Editing a nanobody against a DUF5082 domain-containing protein

The target is a DUF5082 domain-containing protein: MTEKELLLRHSALIVKDLFKSLNTVVNKYYKFSDTSYKSEVGTSQYWKSVAGMEQMQLEIEQLLEQLKAMDEITNWNSKLHQDRYKFVEKYSEILTRYEEWEQW

The starting nanobody, numbered sequentially like the target, is: QVQLVESGGGLVQAGGSLRLSCAASGISVRSPEMAWYRQDPGKQRALVARIDPLGRPKYDDSVKGRFTISRDNAKNTVHLQMNSLKPEDTAVYYCNAVSIRGGTQYWGQGTQVTVSS

Predicted starting complex, target first:
């Protein structure tokens, strides 16, 4: 197995793990969202949950930047772009900078 | 720069209806929690209705079944449909947004609602 073939194999595993991480962070976002909805506005619990939602959005952005970097390094795959389009469309209501993630 | 501009207030007879609108600029109405508050003279603003980023509404008990909060993403506006209005609904109504980024609150200038008997 060449060094290039090993790199491509490892990059595919990294991309798979990045999407797994994206889904985990989205689930945490929705948990914070449920807490903010159930909380009385202005309480400590409300503001903590809003802060948690912000943190999860920032983590989603960081993971999407890593996916973009993997695409630029490997130039390898229609599956990455299919998975990216599905993710971005499904979770558009929680994404900032939606157009950036749709078209890289 | 975020700006919220309310409209649709006015004078209406008891039993009537009004539709308040909140036009947002510098912020999408999809992202924050959006709300309507009312203020009576000498009192703090009180929550009337709120709608979270997932579109789930919550209402003060005094307006349930009469008022409906809604979001129009295409026009970047939030509405409060006020039906079966009573004189006690008379107040200044404010649009509010709570941005998830930084937890920053934004307020409109308010719109007067007056319900005559």
């Amino acid at each position: 197995m060449t060094e290039k073939e090993l790199l491509l194999r490892h990059s595919a595993l990294i991309v798979k793990d990045l999407f797994k991480s994206l889904n985990t962070v989205v689930n945490k976002y929705y948990k914070f969202s449920d807490t903010s909805y159930k909380s009385e506005v202005g309480t400590s619990q409300y503001w903590k949950s809003v802060a948690g939602m912000e943190q999860m959005q920032l983590e989603i952005e960081q993971l999407l930047e890593q996916l973009k970097a993997m695409d630029e390094i490997t130039n390898w795959n229609s599956k990455l772009h299919q998975d990216r389009y599905k993710f971005v469309e499904k979770y558009s209501e929680i994404l900032t900078r939606y157009e950036e993630w749709e078209q890289w | 720069q975020v700006q919220l501009v309310e409209s649709g207030g006015g004078l209406v007879q008891a039993g009537g209806s009004l539709r308040l609108s909140c036009a947002a600029s510098g912020i999408s109405v999809r992202s924050p929690e959006m709300a309507w508050y009312r203020q009576d003279p000498g009192k703090q603003r009180a929550l009337v209705a709120r709608i979270d980023p997932l579109g789930r509404p919550k209402y003060d008990d005094s307006v349930k079944g009469r008022f409906t909060i809604s979001r129009d993403n295409a026009k970047n506006t939030v509405h409060l449909q006020m039906n079966s209005l009573k004189p006690e609904d008379t107040a200044v109504y404010y649009c509010n947004a709570v941005s998830i980024r930084g937890g920053t609150q934004y307020w409109g200038q308010g719109t007067q609602v007056t319900v005559s008997s």

All structures and binding effects here are predictions from computer-modelled interfaces, not measurements.

The first design changes S to G at position 31 in the binder's CDR1, where the serine has no stable contact with the target. It outperforms the starting nanobody in silico and becomes the template, the design on which further edits are made. Glycine has no stable contact either, so contacts don't explain the gain, though extra backbone freedom may help the loop.

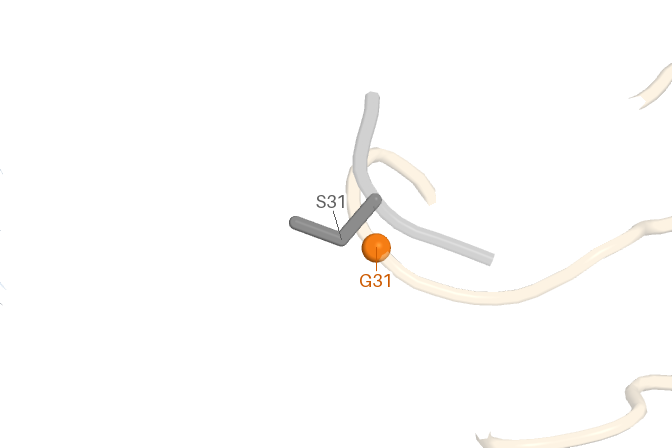
S to G at position 31, with the old side chain gray and the new orange; target residues, blue in close-ups, are too distant to appear. Dashes in these pictures mark polar contacts in a single prediction; the text follows the consensus of the predictions, so the two can differ.

Next comes L to N at position 54 in CDR2, where the leucine rests against target Y30. This design underperforms the template in silico, so leucine stays. Asparagine only grazes target Y30 and S33, and binder R56 loses its hydrogen bond to S33, although binder I100 picks up target Q57. A polar amide is probably a poorer partner for the tyrosine ring.

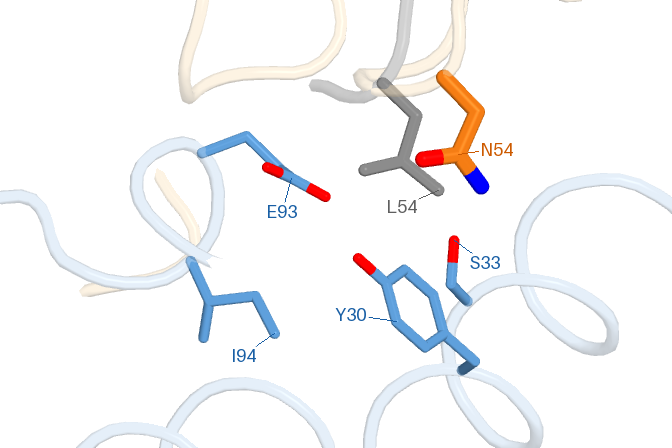
L to N at position 54, beside target Y30, S33, E93 and I94.

Three edits then come together: E to K at position 33, R to S at position 101 and G to D at position 103. Binder E33 hydrogen-bonds to and lies against target Y46, R101 contacts target E54 and forms a salt bridge with E61, and G103 brushes target W47. In silico the design underperforms badly and is dropped. It yields no reliable binding pose. Losing those polar bonds is a plausible cause, but all three edits alter charge and none is isolated.

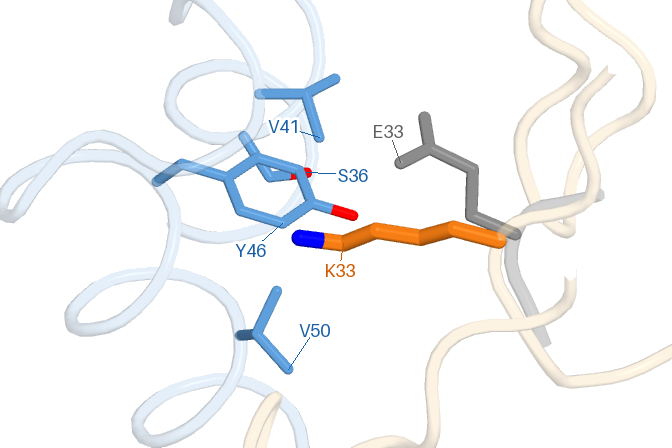
E to K at position 33, laid onto the template's pose, with target S36, V41, Y46 and V50.

Another design combines R to L at position 30, L to V at position 54 and P to R at position 57. Binder R30 hydrogen-bonds to the backbone of target S92, L54 leans on target Y30, and the P57 backbone hydrogen-bonds to target Y37. The combination underperforms by a wide margin in silico, leaving the template unchanged. The nanobody cannot be placed with confidence, and the blame cannot be divided among the edits.

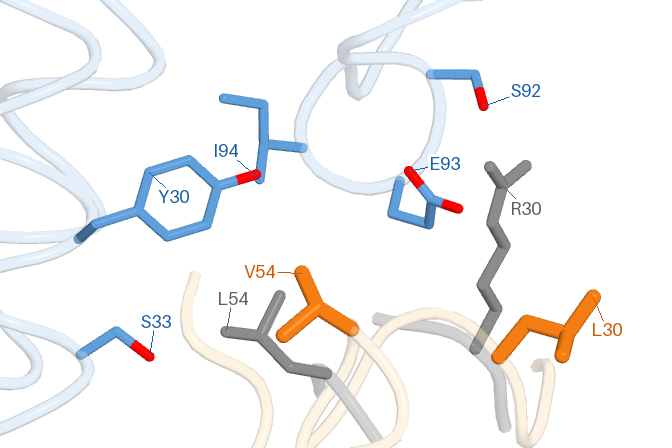
L to V at position 54 and R to L at position 30, with target Y30, S33, S92, E93 and I94.

P to Y at position 57 is made alone, replacing the proline whose backbone bonds to target Y37. The design greatly underperforms in silico, and proline is kept. No trustworthy pose emerges. Since the original contact uses the main chain, proline's rigid ring probably matters by holding CDR2 in shape.

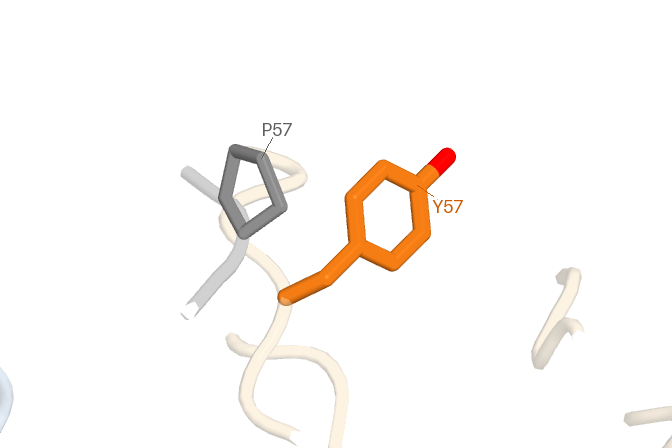
P to Y at position 57, with no target residue near enough to draw.

In CDR3, I to H at position 100 replaces a side chain that sits against target M53 and E54. This design underperforms the template heavily in silico and is set aside. There is no dependable pose to inspect, but a flat, polar imidazole likely substitutes poorly for a branched hydrocarbon beside methionine.

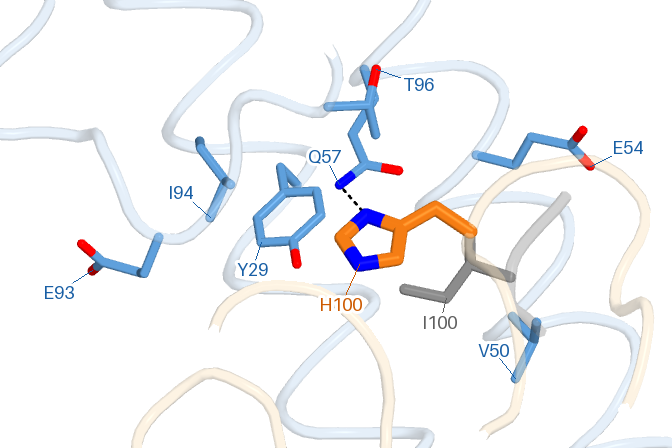
I to H at position 100, among target Y29, V50, E54, Q57 and I94.

Back in CDR1, the edit is S to K at position 28, where serine makes no consistent target contact. In silico this design outperforms the template and replaces it. The lysine lies against target E99, and binder R30 gains a salt bridge to the same glutamate. Binder P53 and I100 also gain contacts, with target M53 and R97 respectively. A long, positive side chain plausibly suits this acidic stretch of the target.

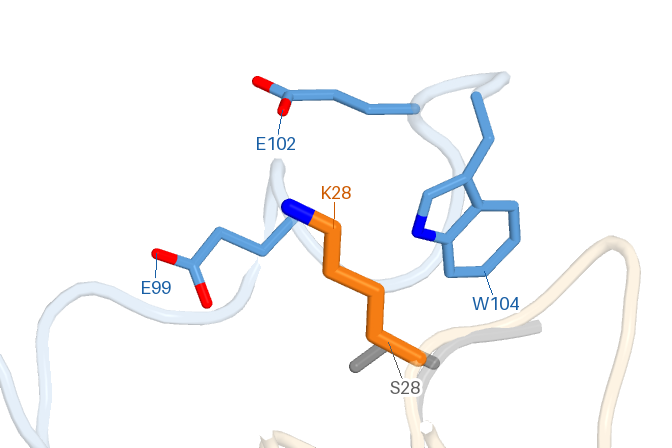
S to K at position 28, near target E99, E102 and W104.

The following design makes P to F at position 53, where the binder's proline now touches target M53. It performs about level with the template in silico and is not adopted. Phenylalanine reaches both V50 and M53 on the target, and binder L54 gains target S33, but binder R30 loses its hydrogen bonds to target S92 and its salt bridge to E99. Added packing and lost polar bonds may roughly cancel.

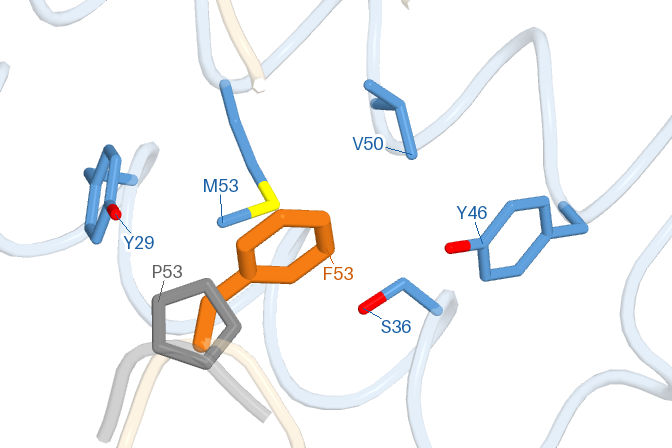
P to F at position 53, with target Y29, S36, Y46, V50 and M53.

E to A at position 33, L to I at position 54 and G to L at position 103 arrive together. In the template, E33 bonds to target Y46, L54 contacts target Y30 and E93, and G103 skims target W47 and V50. The design underperforms severely in silico and is discarded. It has no convincing pose. Both designs that replace binder E33 end this way, which suggests that the glutamate matters, though each carries other edits, including one at position 103.

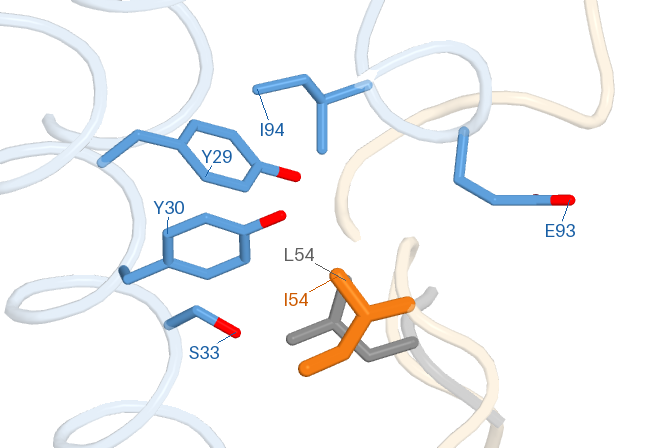
L to I at position 54, with target Y29, Y30, S33, E93 and I94.

The next design carries R to G at position 50, R to Y at position 56 and G to Y at position 102. Binder R50 hydrogen-bonds to the target backbone at S36, Y37 and S39. Binder R56 bonds to target S33, pairs with D34 and lies against Y37, while the binder's G102 backbone bonds to target E54. In silico the template far outperforms this design and is retained. The nanobody adopts a different pose, with G50 grazing target Y37, Y56 against target Y30 and Y102 grazing target W47. Stripping out so many polar anchors probably undoes the original fit.

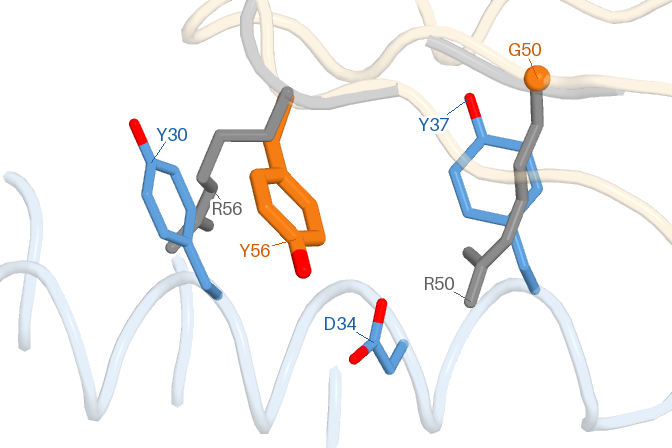
R to G at position 50 and R to Y at position 56, with the old binder laid onto the new pose beside target Y30, D34 and Y37.

L to M at position 54 is a single edit to the leucine that contacts target Y30 and E93. It underperforms sharply in silico and is not kept. Methionine retains target Y30 but not E93, while binder R101 gains a salt bridge to target E61. These small shifts hardly explain so large a drop, though the site may prefer a branched side chain to a long, flexible one.

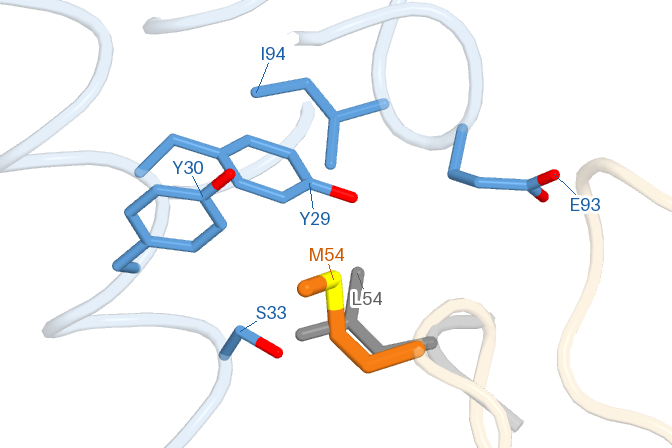
L to M at position 54, with target Y29, Y30, S33, E93 and I94.

A further design joins P to N at position 32, P to F at position 53 and L to V at position 54. Beforehand, binder P32 touches target E100, P53 touches target M53, and L54 touches target Y30 and E93. The combination outperforms in silico, and all three edits enter the template. N32 only brushes target T96, but F53 covers target V50 and M53, and V54 nestles among target Y29, Y30 and I94. Binder G31 gains a backbone-to-backbone hydrogen bond with target E93. Binder R30 gives up its bonds to the side chains of target S92 and E99 while settling against E93 and Y98, and binder I100 loses target R97. The loops may be adjusting together, since phenylalanine alone made little difference and valine appeared earlier in a much poorer combination.

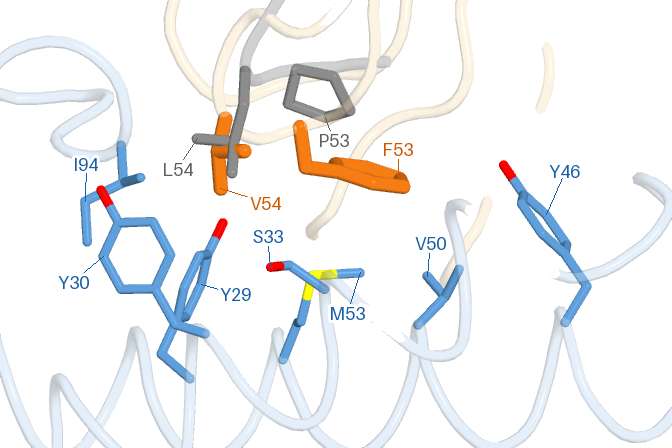
L to V at position 54 and P to F at position 53, with target Y29, Y30, V50, M53 and I94.

G to A at position 103 adds a methyl group where glycine lightly touches target W47 and V50. In silico the design roughly matches the template, which keeps its glycine. Alanine rests on target W47, binder K28 gains a salt bridge to target E99 and binder F53 reaches target Y46, while binder R50 loses its packing against target Y37. There seems to be room for a methyl, but little net reward.

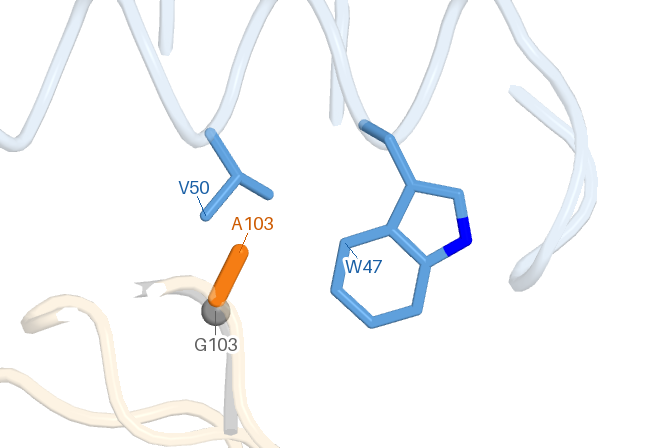
G to A at position 103, beside target W47 and V50.

Then come K to T at position 28, F to L at position 53 and V to Q at position 54. Binder K28 now only skims target T96 and E99, F53 covers target V50 and M53, and V54 contacts target Y29, Y30 and I94. This design underperforms by a long way in silico and is dropped. T28 has no stable contact, L53 makes only glancing ones, and Q54 keeps just target Y30. Binder G31 and N73 lose their hydrogen bonds to target E93, and R30 leaves target Y98, although binder V98 gains target Y46. Poorer hydrophobic packing by CDR2 may loosen the neighboring contacts.

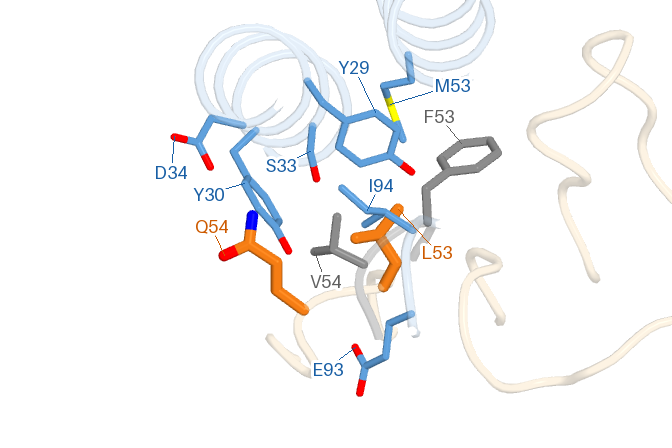
V to Q at position 54 and F to L at position 53, with target Y29, Y30, M53, E93 and I94.

Another set is K to S at position 28, V to A at position 54 and R to L at position 56. Besides the lightly engaged K28 and well-packed V54, it replaces the arginine that bonds to target D34 and the S33 backbone and lies against Y37. In silico it underperforms drastically, so the template stands. No reliable pose is found. Lost polar bonds and reduced packing could both contribute.

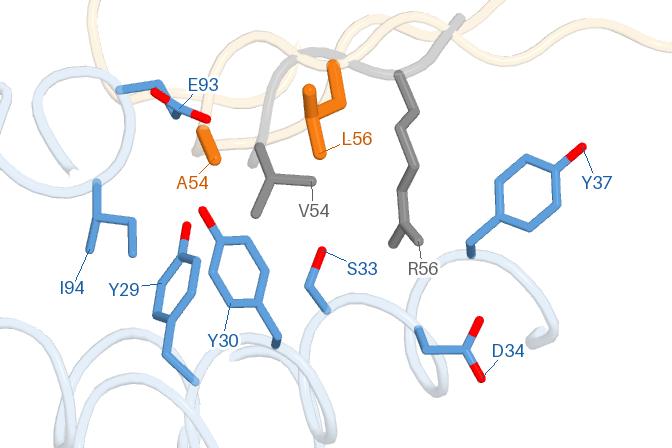
V to A at position 54 and R to L at position 56, with target Y29, Y30, S33, D34, Y37 and I94.

R to S at position 30 shortens a side chain that hydrogen-bonds to the backbone of target S92 and lies along E93, L95 and Y98. The design underperforms in silico, and arginine stays. Serine merely grazes target T96. Binder G31 loses its bond to target E93, and V54 loses target Y29 and I94. Binder K28 gains target T96, but binder R101 comes close to the like charge of target R97. The long arginine probably braces CDR1 and helps seat CDR2 beside it.

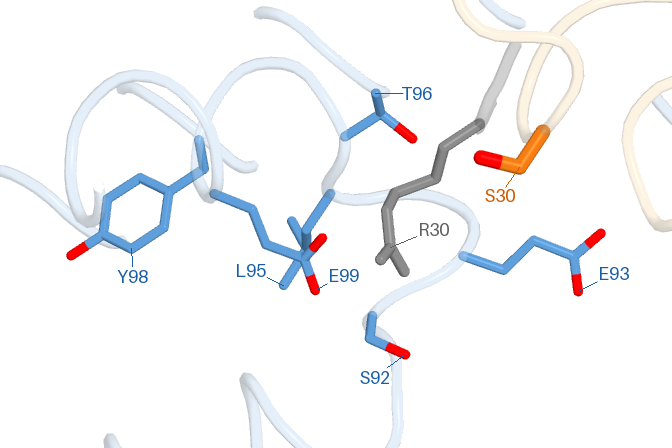
R to S at position 30, with target S92, E93, L95, T96, Y98 and E99.

The best design overall carries S to K at position 28, S to G at position 31, P to N at position 32, P to F at position 53 and L to V at position 54. It far outperforms the starting nanobody in silico, and its interface is predicted with confidence.

Its sequence is: QVQLVESGGGLVQAGGSLRLSCAASGIKVRGNEMAWYRQDPGKQRALVARIDFVGRPKYDDSVKGRFTISRDNAKNTVHLQMNSLKPEDTAVYYCNAVSIRGGTQYWGQGTQVTVSS

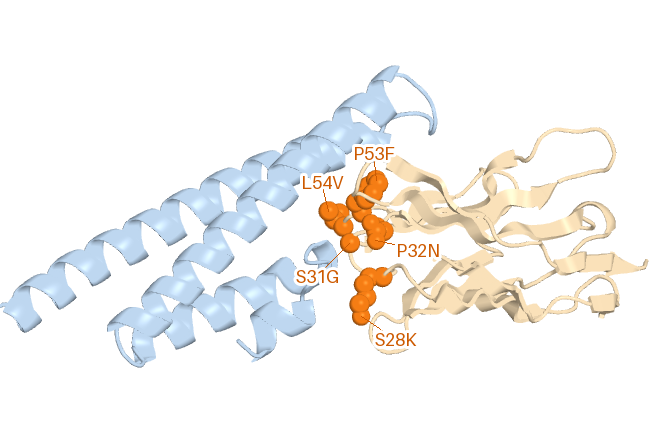
The whole final complex, with the target pale blue, the binder pale orange and side chains that differ from the start as orange spheres.

Against this target, the predictions favor a CDR2 that combines polar anchors with well-shaped hydrophobic packing. Binder R50 and R56 bond to the target stretch from S33 to S39, and D52, P57 and K58 join them around target Y37, with proline preferred over tyrosine at 57. In the company of N32, an aromatic residue at 53 and a compact, branched one at 54 cover target V50, M53, Y29, Y30 and I94.

In CDR1, the predictions favor lysine at 28, arginine at 30 and glycine at 31, facing target S92 to E99, where framework R71 and N73 also bond to target E93. The best design keeps E33 on target Y46 and, in CDR3, an aliphatic I100 against target M53, V98 and Q105 on target W47, R101 paired with target E61, and the G102 backbone bonded to target E54.

Single edits argue against asparagine or methionine at binder position 54, tyrosine at 57, histidine at 100 and serine at 30. Replacing binder E33, R50 or R56 also looks risky for predicted binding, although that evidence comes only from combined edits.